# Interface edits in a minibinder against UPF0434 protein SP90_09875

The target was UPF0434 protein SP90_09875.

Target sequence: MTVQADLLKILACPKCKGSLELTADKDGLSCAKCSVVYPIREDIPVMLVEEAISQEAWDNGARETGK

Starting binder sequence: SERMAVRTLKRLQKRIIRRIRRRIRREAEEAGSEEARKAARLQIRSVIDKYRDFFKTALKRLNAIEPGAANGISDNGFG

A model of the two together, with the target as the first chain:
């Protein structure tokens, strides 16, 4: 199940409760305030603060936490 | 619509919890140790609780944007 645009309006960053945006490839939910991306793995948004990937690492191709 | 968003959110929650339980259980069974099974049960509980928090926050945000939108789906006093 993909995240629909209607859901994006009500989904909140688990850390700061700010808005989330789909990444360009629709494989992550980006939080601009925290500068992190929450990956979507097998259609499951990984909405866990400890699994967030920094926006910088994500832009460089990282898809695993701490990488 | 807002009612569709709440229904979609509940379906998403059920699917996420079911898939997390299945994946963690499968990994623990592959490891084959009682320690792995105990760790998996604790991990499942922790992850489910965090996703319940995430979905509760989403419902609160929906009500803040459009008061009453969650009333027909969640009976926890938002009427």
């Amino acid at each position: 199940m993909t995240v629909q645009a209607d859901l994006l309006k009500i989904l909140a960053c688990p850390k700061c409760k700010g808005s989330l945006e789909l990444t360009a490839d629709k494989d992550g939910l980006s939080c601009a305030k925290c500068s992190v991306v929450y990956p979507i793995r097998e259609d499951i948004p990984v909405m866990l603060v400890e699994e967030a990937i920094s926006q910088e690492a994500w832009d460089n191709g990282a898809r695993e936490t701490g990488k | 619509s807002e009612r569709m968003a709440v229904r979609t959110l509940k379906r998403l929650q059920k699917r996420i919890i079911r898939r997390i339980r299945r994946r963690i259980r499968r990994e623990a069974e592959e490891a084959g140790s009682e320690e792995a099974r105990k760790a998996a049960r604790l991990q499942i509980r922790s992850v489910i609780d965090k996703y319940r928090d995430f979905f509760k926050t989403a419902l609160k945000r929906l009500n803040a944007i459009e008061p009453g939108a969650a009333n027909g789906i969640s009976d926890n006093g938002f009427g």

All structures and outcomes described here were computed rather than measured.

## Side chains along both helices

The starting binder served as the first template. In R23K+R61K, the replaced R23 of helix 1 had only grazed target R41 and E42, whereas R61 of helix 2 had rested on target I10 and hydrogen-bonded to S19 and the L11 backbone. Against the target, the pair was predicted to be unfavorable, and it was dropped. The mutant could not be placed reliably, so its contacts offered no explanation, and neither edit could be singled out.

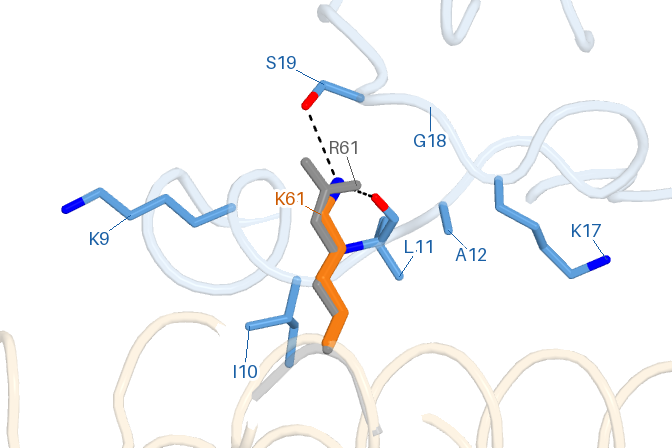
R61K near target I10, L11 and S19, with the old side chain gray, the new one orange and target residues blue. These views use one predicted model apiece and draw its polar contacts as dashes; some don't hold up in repeat predictions, and the text doesn't count them.

T8V+R11K altered helix 1, where T8 lay against target L7 and R11 brushed target M1. The prediction registered essentially no change from the template, which was retained. No dependable pose was obtained, although the result suggested that neither the threonine hydroxyl nor the arginine was essential.

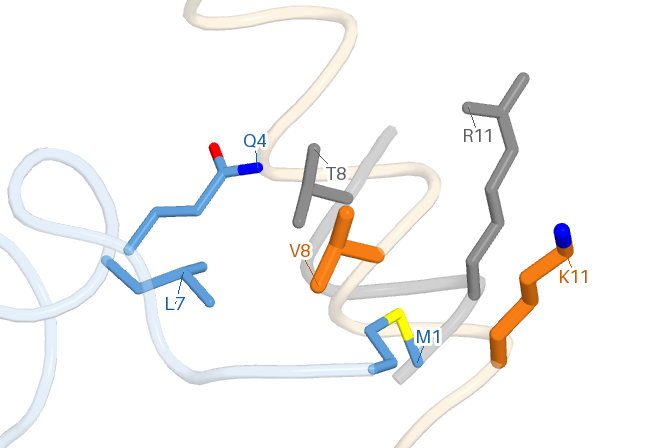
T8V+R11K beside target M1, Q4 and L7.

S1T+A5L changed the N-terminal S1, which skimmed target D6, and A5 of helix 1, which hardly reached target L7 and I10. The mutant's predicted affinity was maintained, and the edits were not adopted. Binder T1 found no stable partner, while L5 leaned on target D6 and L7. Elsewhere, binder V47 met target L48, and binder R23 approached the similarly charged target R41, perhaps offsetting the added packing.

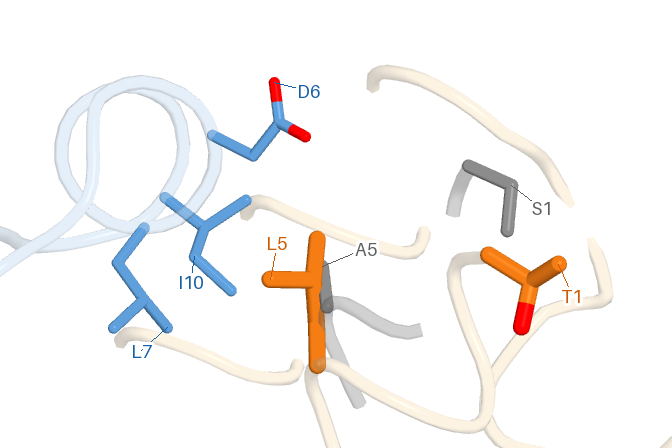
S1T+A5L beside target D6, L7 and I10.

## Helix 2 and the target loops

F54S removed a helix 2 aromatic ring that had been seated on target L11 and M47. Due to this edit, the modelled interaction was undermined, and the template kept F54. The resulting pose was uncertain. Serine was probably too short either to cover these hydrophobic residues or to reach a compensating polar partner.

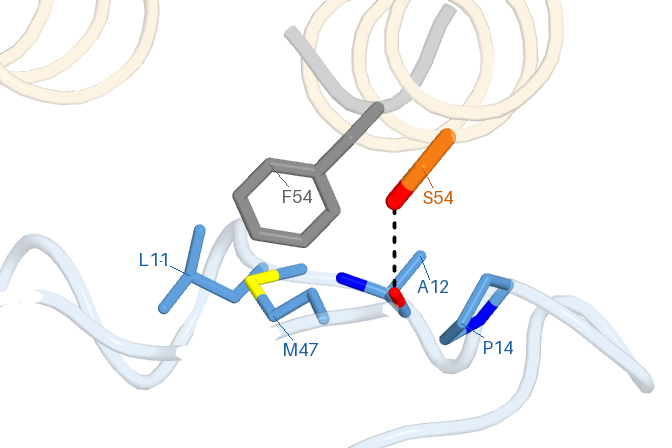
F54S among target L11, A12, P14 and M47.

K50Q+F54N replaced the same ring together with K50, one turn away, which had touched target L48 and formed a salt bridge with E50. Relative to the template, this mutant was predicted to bind better, and it became the new template. Binder Q50 stayed on target L48 and hydrogen-bonded to E50 and the V49 backbone, while binder N54 bonded to the target A12 backbone. Amides both donate and accept hydrogen bonds, which may have suited the exposed loop backbone, although neither edit was tested alone.

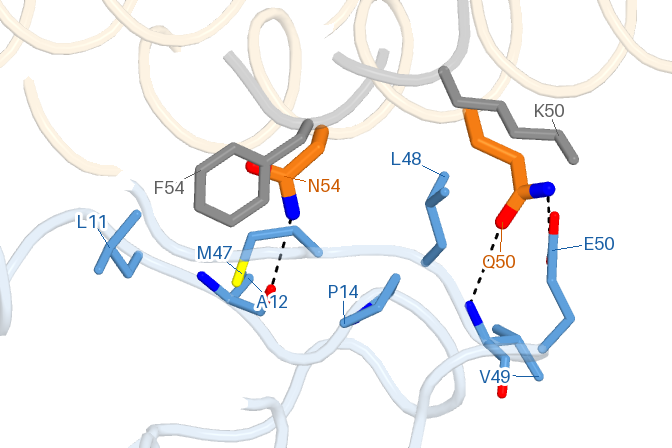
K50Q+F54N with target A12, M47, L48, V49 and E50.

## Around the target's N-terminal helix

S1Y placed a large ring at the binder's first residue, whose backbone had hydrogen-bonded to target D6. The computed call was that binding went down, so serine stayed. No trustworthy pose emerged. Because threonine had been tolerated here, the bulk of tyrosine was a possible cause.

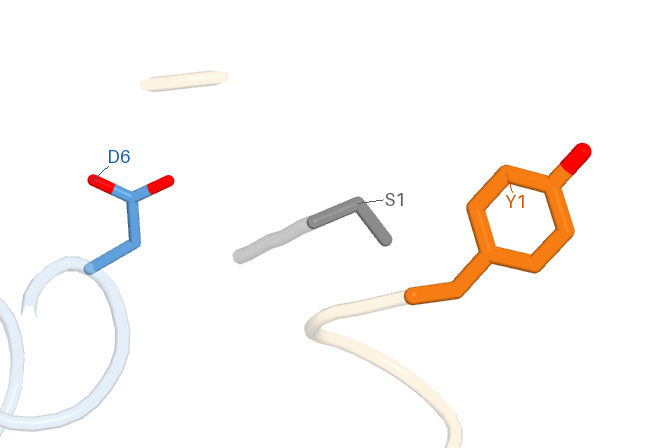
S1Y next to target D6.

In E2L+L62A, the original E2 of helix 1 had contacted target K9 and I10, pairing with the charge of K9 but also sitting near the acidic D6. Binder L62, on helix 2, had scarcely met target I10. The combination was predicted to be favorable and was carried forward. Binder L2 lay against target D6 and K9, and binder A62 remained marginal. Target K9 also gained a backbone hydrogen bond from binder R61 and packing from binder I65. Relief of charge repulsion may have outweighed the lost salt bridge, but the two edits were not separated.

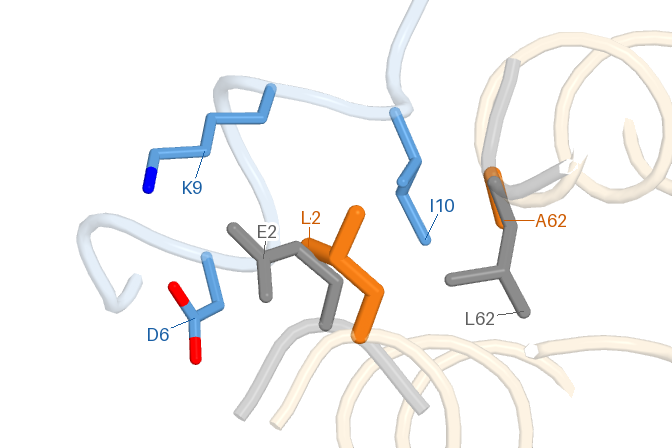
E2L+L62A around target D6, K9 and I10.

L9Q+A58T introduced polar groups at L9 of helix 1, which touched target L11, and A58 of helix 2, which touched target I10. The computed result was level with the template, and neither edit was kept. Binder Q9 reached target L7 and L11, while T58 stayed on target I10 and hydrogen-bonded to its backbone. The new bond may only have repaid the cost of burying polar atoms.

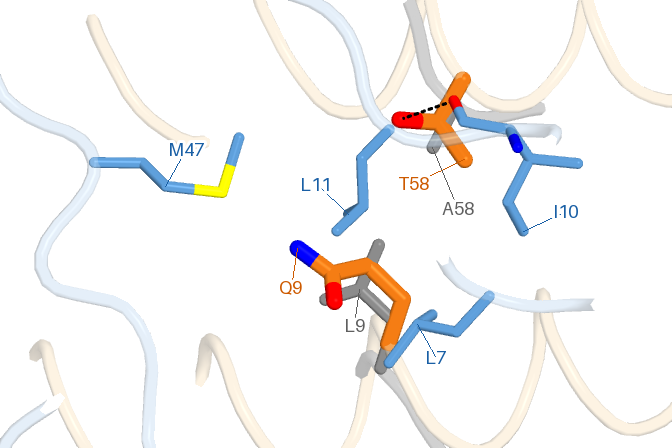
L9Q+A58T with target L7, I10, L11 and M47.

L12F+A58L enlarged L12 of helix 1, which had rested on target M1 and I44, along with the alanine facing target I10. The mutant's predicted affinity decreased, and it was set aside. Binder F12 retained target I44 but lost M1, and L58 still met target I10. Binder S1 and A5 lost their contacts with target D6, and binder V6 left target I10, suggesting that the added bulk had shifted the start of helix 1.

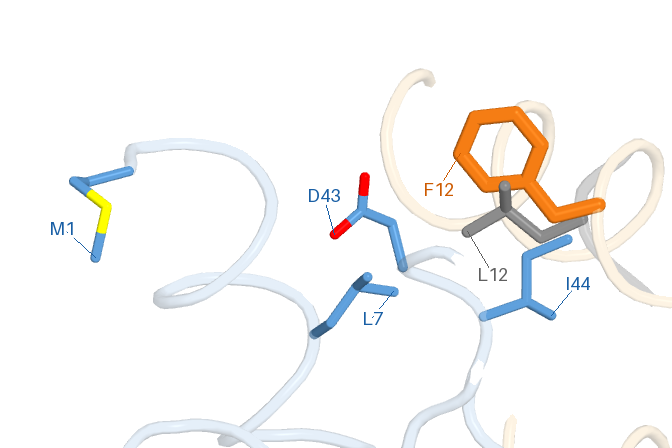
L12F among target M1, L7, D43 and I44.

## The target's acidic edge and hydrophobic face

R19M+I20E changed adjacent helix 1 residues: R19 had formed a salt bridge with target E42, and I20 had glanced off target L48. With these edits, the modelled interaction was reinforced, and both entered the template. Binder M19 made only faint contact with target E42 and I44, and E20 had no consistent partner. The contacts did not explain the gain.

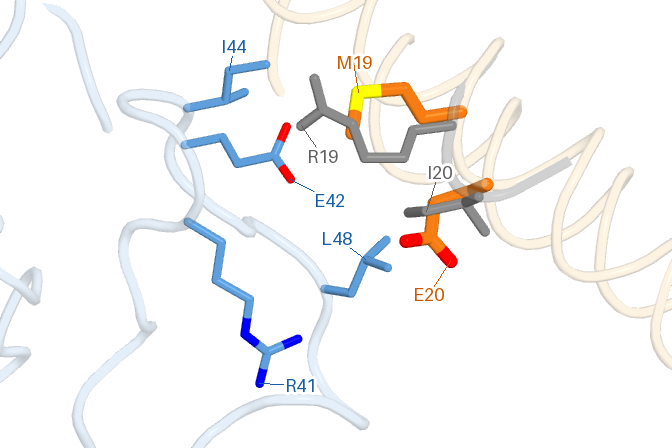
R19M+I20E near target R41, E42, I44 and L48.

L9W+A58I enlarged binder L9, then lying on target L7 and L11, and binder A58, still against target I10. Compared with the template, the mutant was expected to bind worse, and it was rejected. Binder W9 extended its reach to target P45 and M47, and I58 added target L11. However, binder L12 parted from target I44, and binder I16 from target V46. The larger side chains may have propped the middle of helix 1 away from the target.

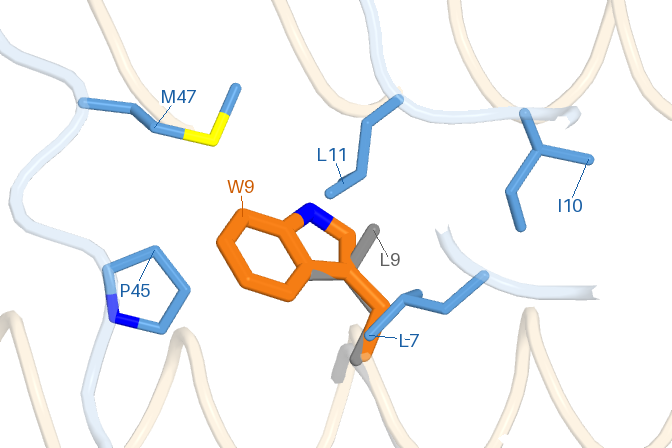
L9W with target L7, I10, L11, P45 and M47.

A62V+F78W combined an edit at A62, barely within reach of target I10, with one at F78, a residue of the binder's tail with no lasting target contact. Here the call was a fall in predicted binding, and the template stood. Binder V62 settled on target I10, while W78 remained unengaged. Binder V6 and I65 lost their packing on target I10 and K9, respectively, and binder N54 lost its backbone hydrogen bond. A β-branched side chain may have fitted poorly at this helical position, although an effect of W78 was not excluded.

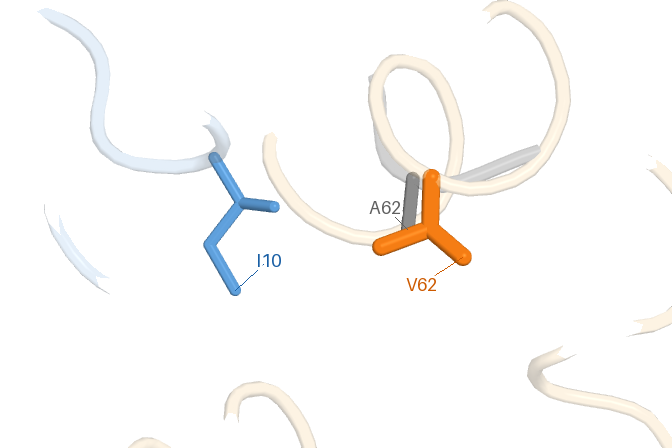
A62V facing target I10.

V6L+I16G lengthened V6, which sat on target I10, and removed the side chain of I16, further along helix 1, which covered target I44 and V46. The prediction was favorable, and the mutant became the template. Binder L6 kept target I10, whereas G16 hardly touched I44. Binder E20 now lay on target L48, though close to the like charge of E51, and binder R23 formed a salt bridge with that glutamate. Removing bulk possibly let this end of the helix settle closer, but V6L could also have contributed.

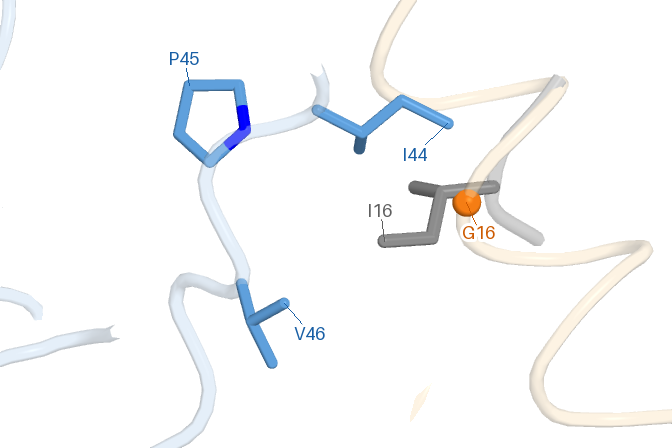
I16G beside target I44, P45 and V46.

## Between the two helices

Y51V+A62L restored leucine at the marginal site near target I10 and replaced Y51 of helix 2, which had covered target M47 and L48 and hydrogen-bonded to the P45 and M47 backbones. The prediction showed no appreciable change from the template, and the edits were left out. Binder V51 only brushed target V46 and L48, and L62 stayed peripheral. Binder Q13 bonded to the target P45 backbone, and binder N54 switched from the backbone of target A12 to that of V46. These neighbors may have compensated for the missing tyrosine.

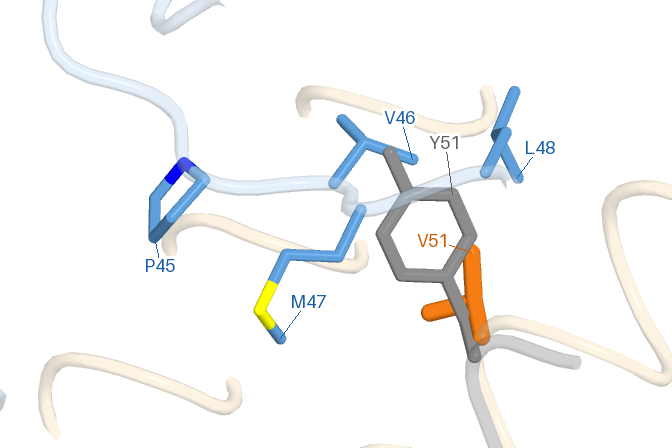
Y51V with target P45, V46, M47 and L48.

Q13F replaced a helix 1 glutamine that had no persistent target contact in the template. The mutant's predicted affinity increased, and the edit was kept. Binder F13 nestled against target L11 and M47, and binder L9 gained target I10, although binder Y51 lost its hydrogen bond to target M47 and binder A5 left target L7. The ring probably helped by covering, from the other helix, the hydrophobic patch once occupied by binder F54.

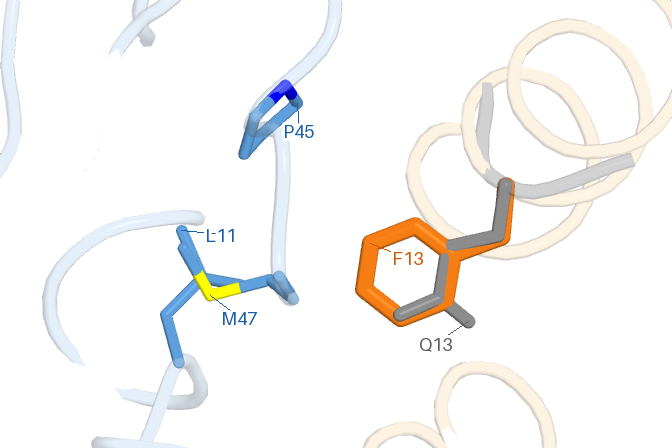
Q13F among target L11, P45 and M47.

R61K was then made alone. In this template, R61 touched target I10 and A12 and hydrogen-bonded to S19 and the K9 backbone. The modelled interaction was essentially undisturbed, and arginine was retained. Binder K61 stayed on target I10 and bonded to the L11 backbone, so either long, basic side chain appeared adequate. The earlier loss with R23K+R61K may therefore have reflected R23K or the different template.

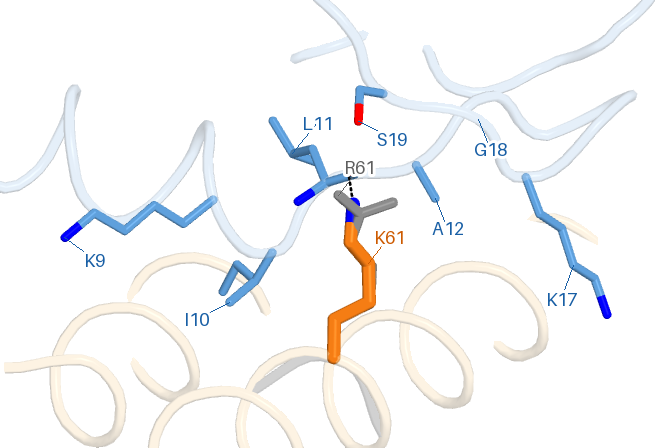
R61K with target K9, I10, L11, A12 and S19.

## The assembled interface

The best design carried E2L+V6L+Q13F+I16G+R19M+I20E+K50Q+F54N+L62A. It was predicted to bind far better than the starting binder, and its interface was modelled with confidence.

Final binder sequence: SLRMALRTLKRLFKRGIRMERRRIRREAEEAGSEEARKAARLQIRSVIDQYRDNFKTALKRANAIEPGAANGISDNGFG

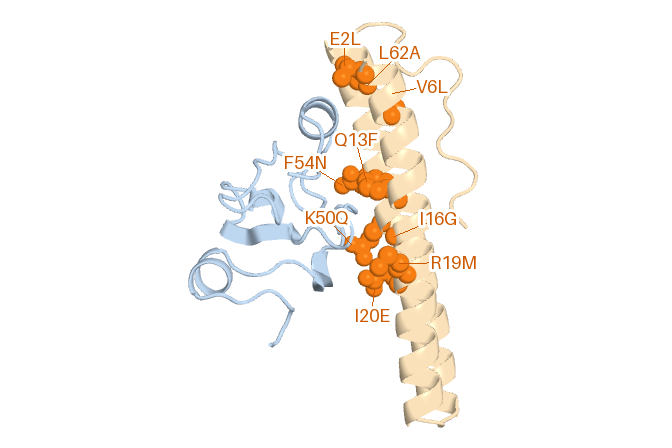
The whole final complex, with the target pale blue, the binder pale orange and side chains that differ from the start as orange spheres.

The predictions favored a hydrophobic face on helix 1: leucines at positions 6 and 9 over target L7, I10 and L11, leucine at 12 on target P45, and phenylalanine at 13 on target L11 and M47. Q13F was the only gain isolated to a single edit. In paired edits, they also favored an uncharged residue at 2 beside target D6, glycine at 16, and methionine and glutamate at 19 and 20, which ended up against target E42 and L48.

On helix 2, the predictions favored polar side chains able to reach the target backbone: glutamine at 50 for target V49, asparagine at 54 for target A12, and arginine or, in the final design, lysine at 61 near target I10. Binder Y51 supplied both packing and a backbone hydrogen bond, but appeared replaceable.

The predictions argued against serine at 54, tyrosine at 1 and the pairs R23K+R61K and A62V+F78W. They also disfavored large aromatics at 9 or 12 combined with leucine or isoleucine at 58, where the added bulk came with lost contacts elsewhere along helix 1.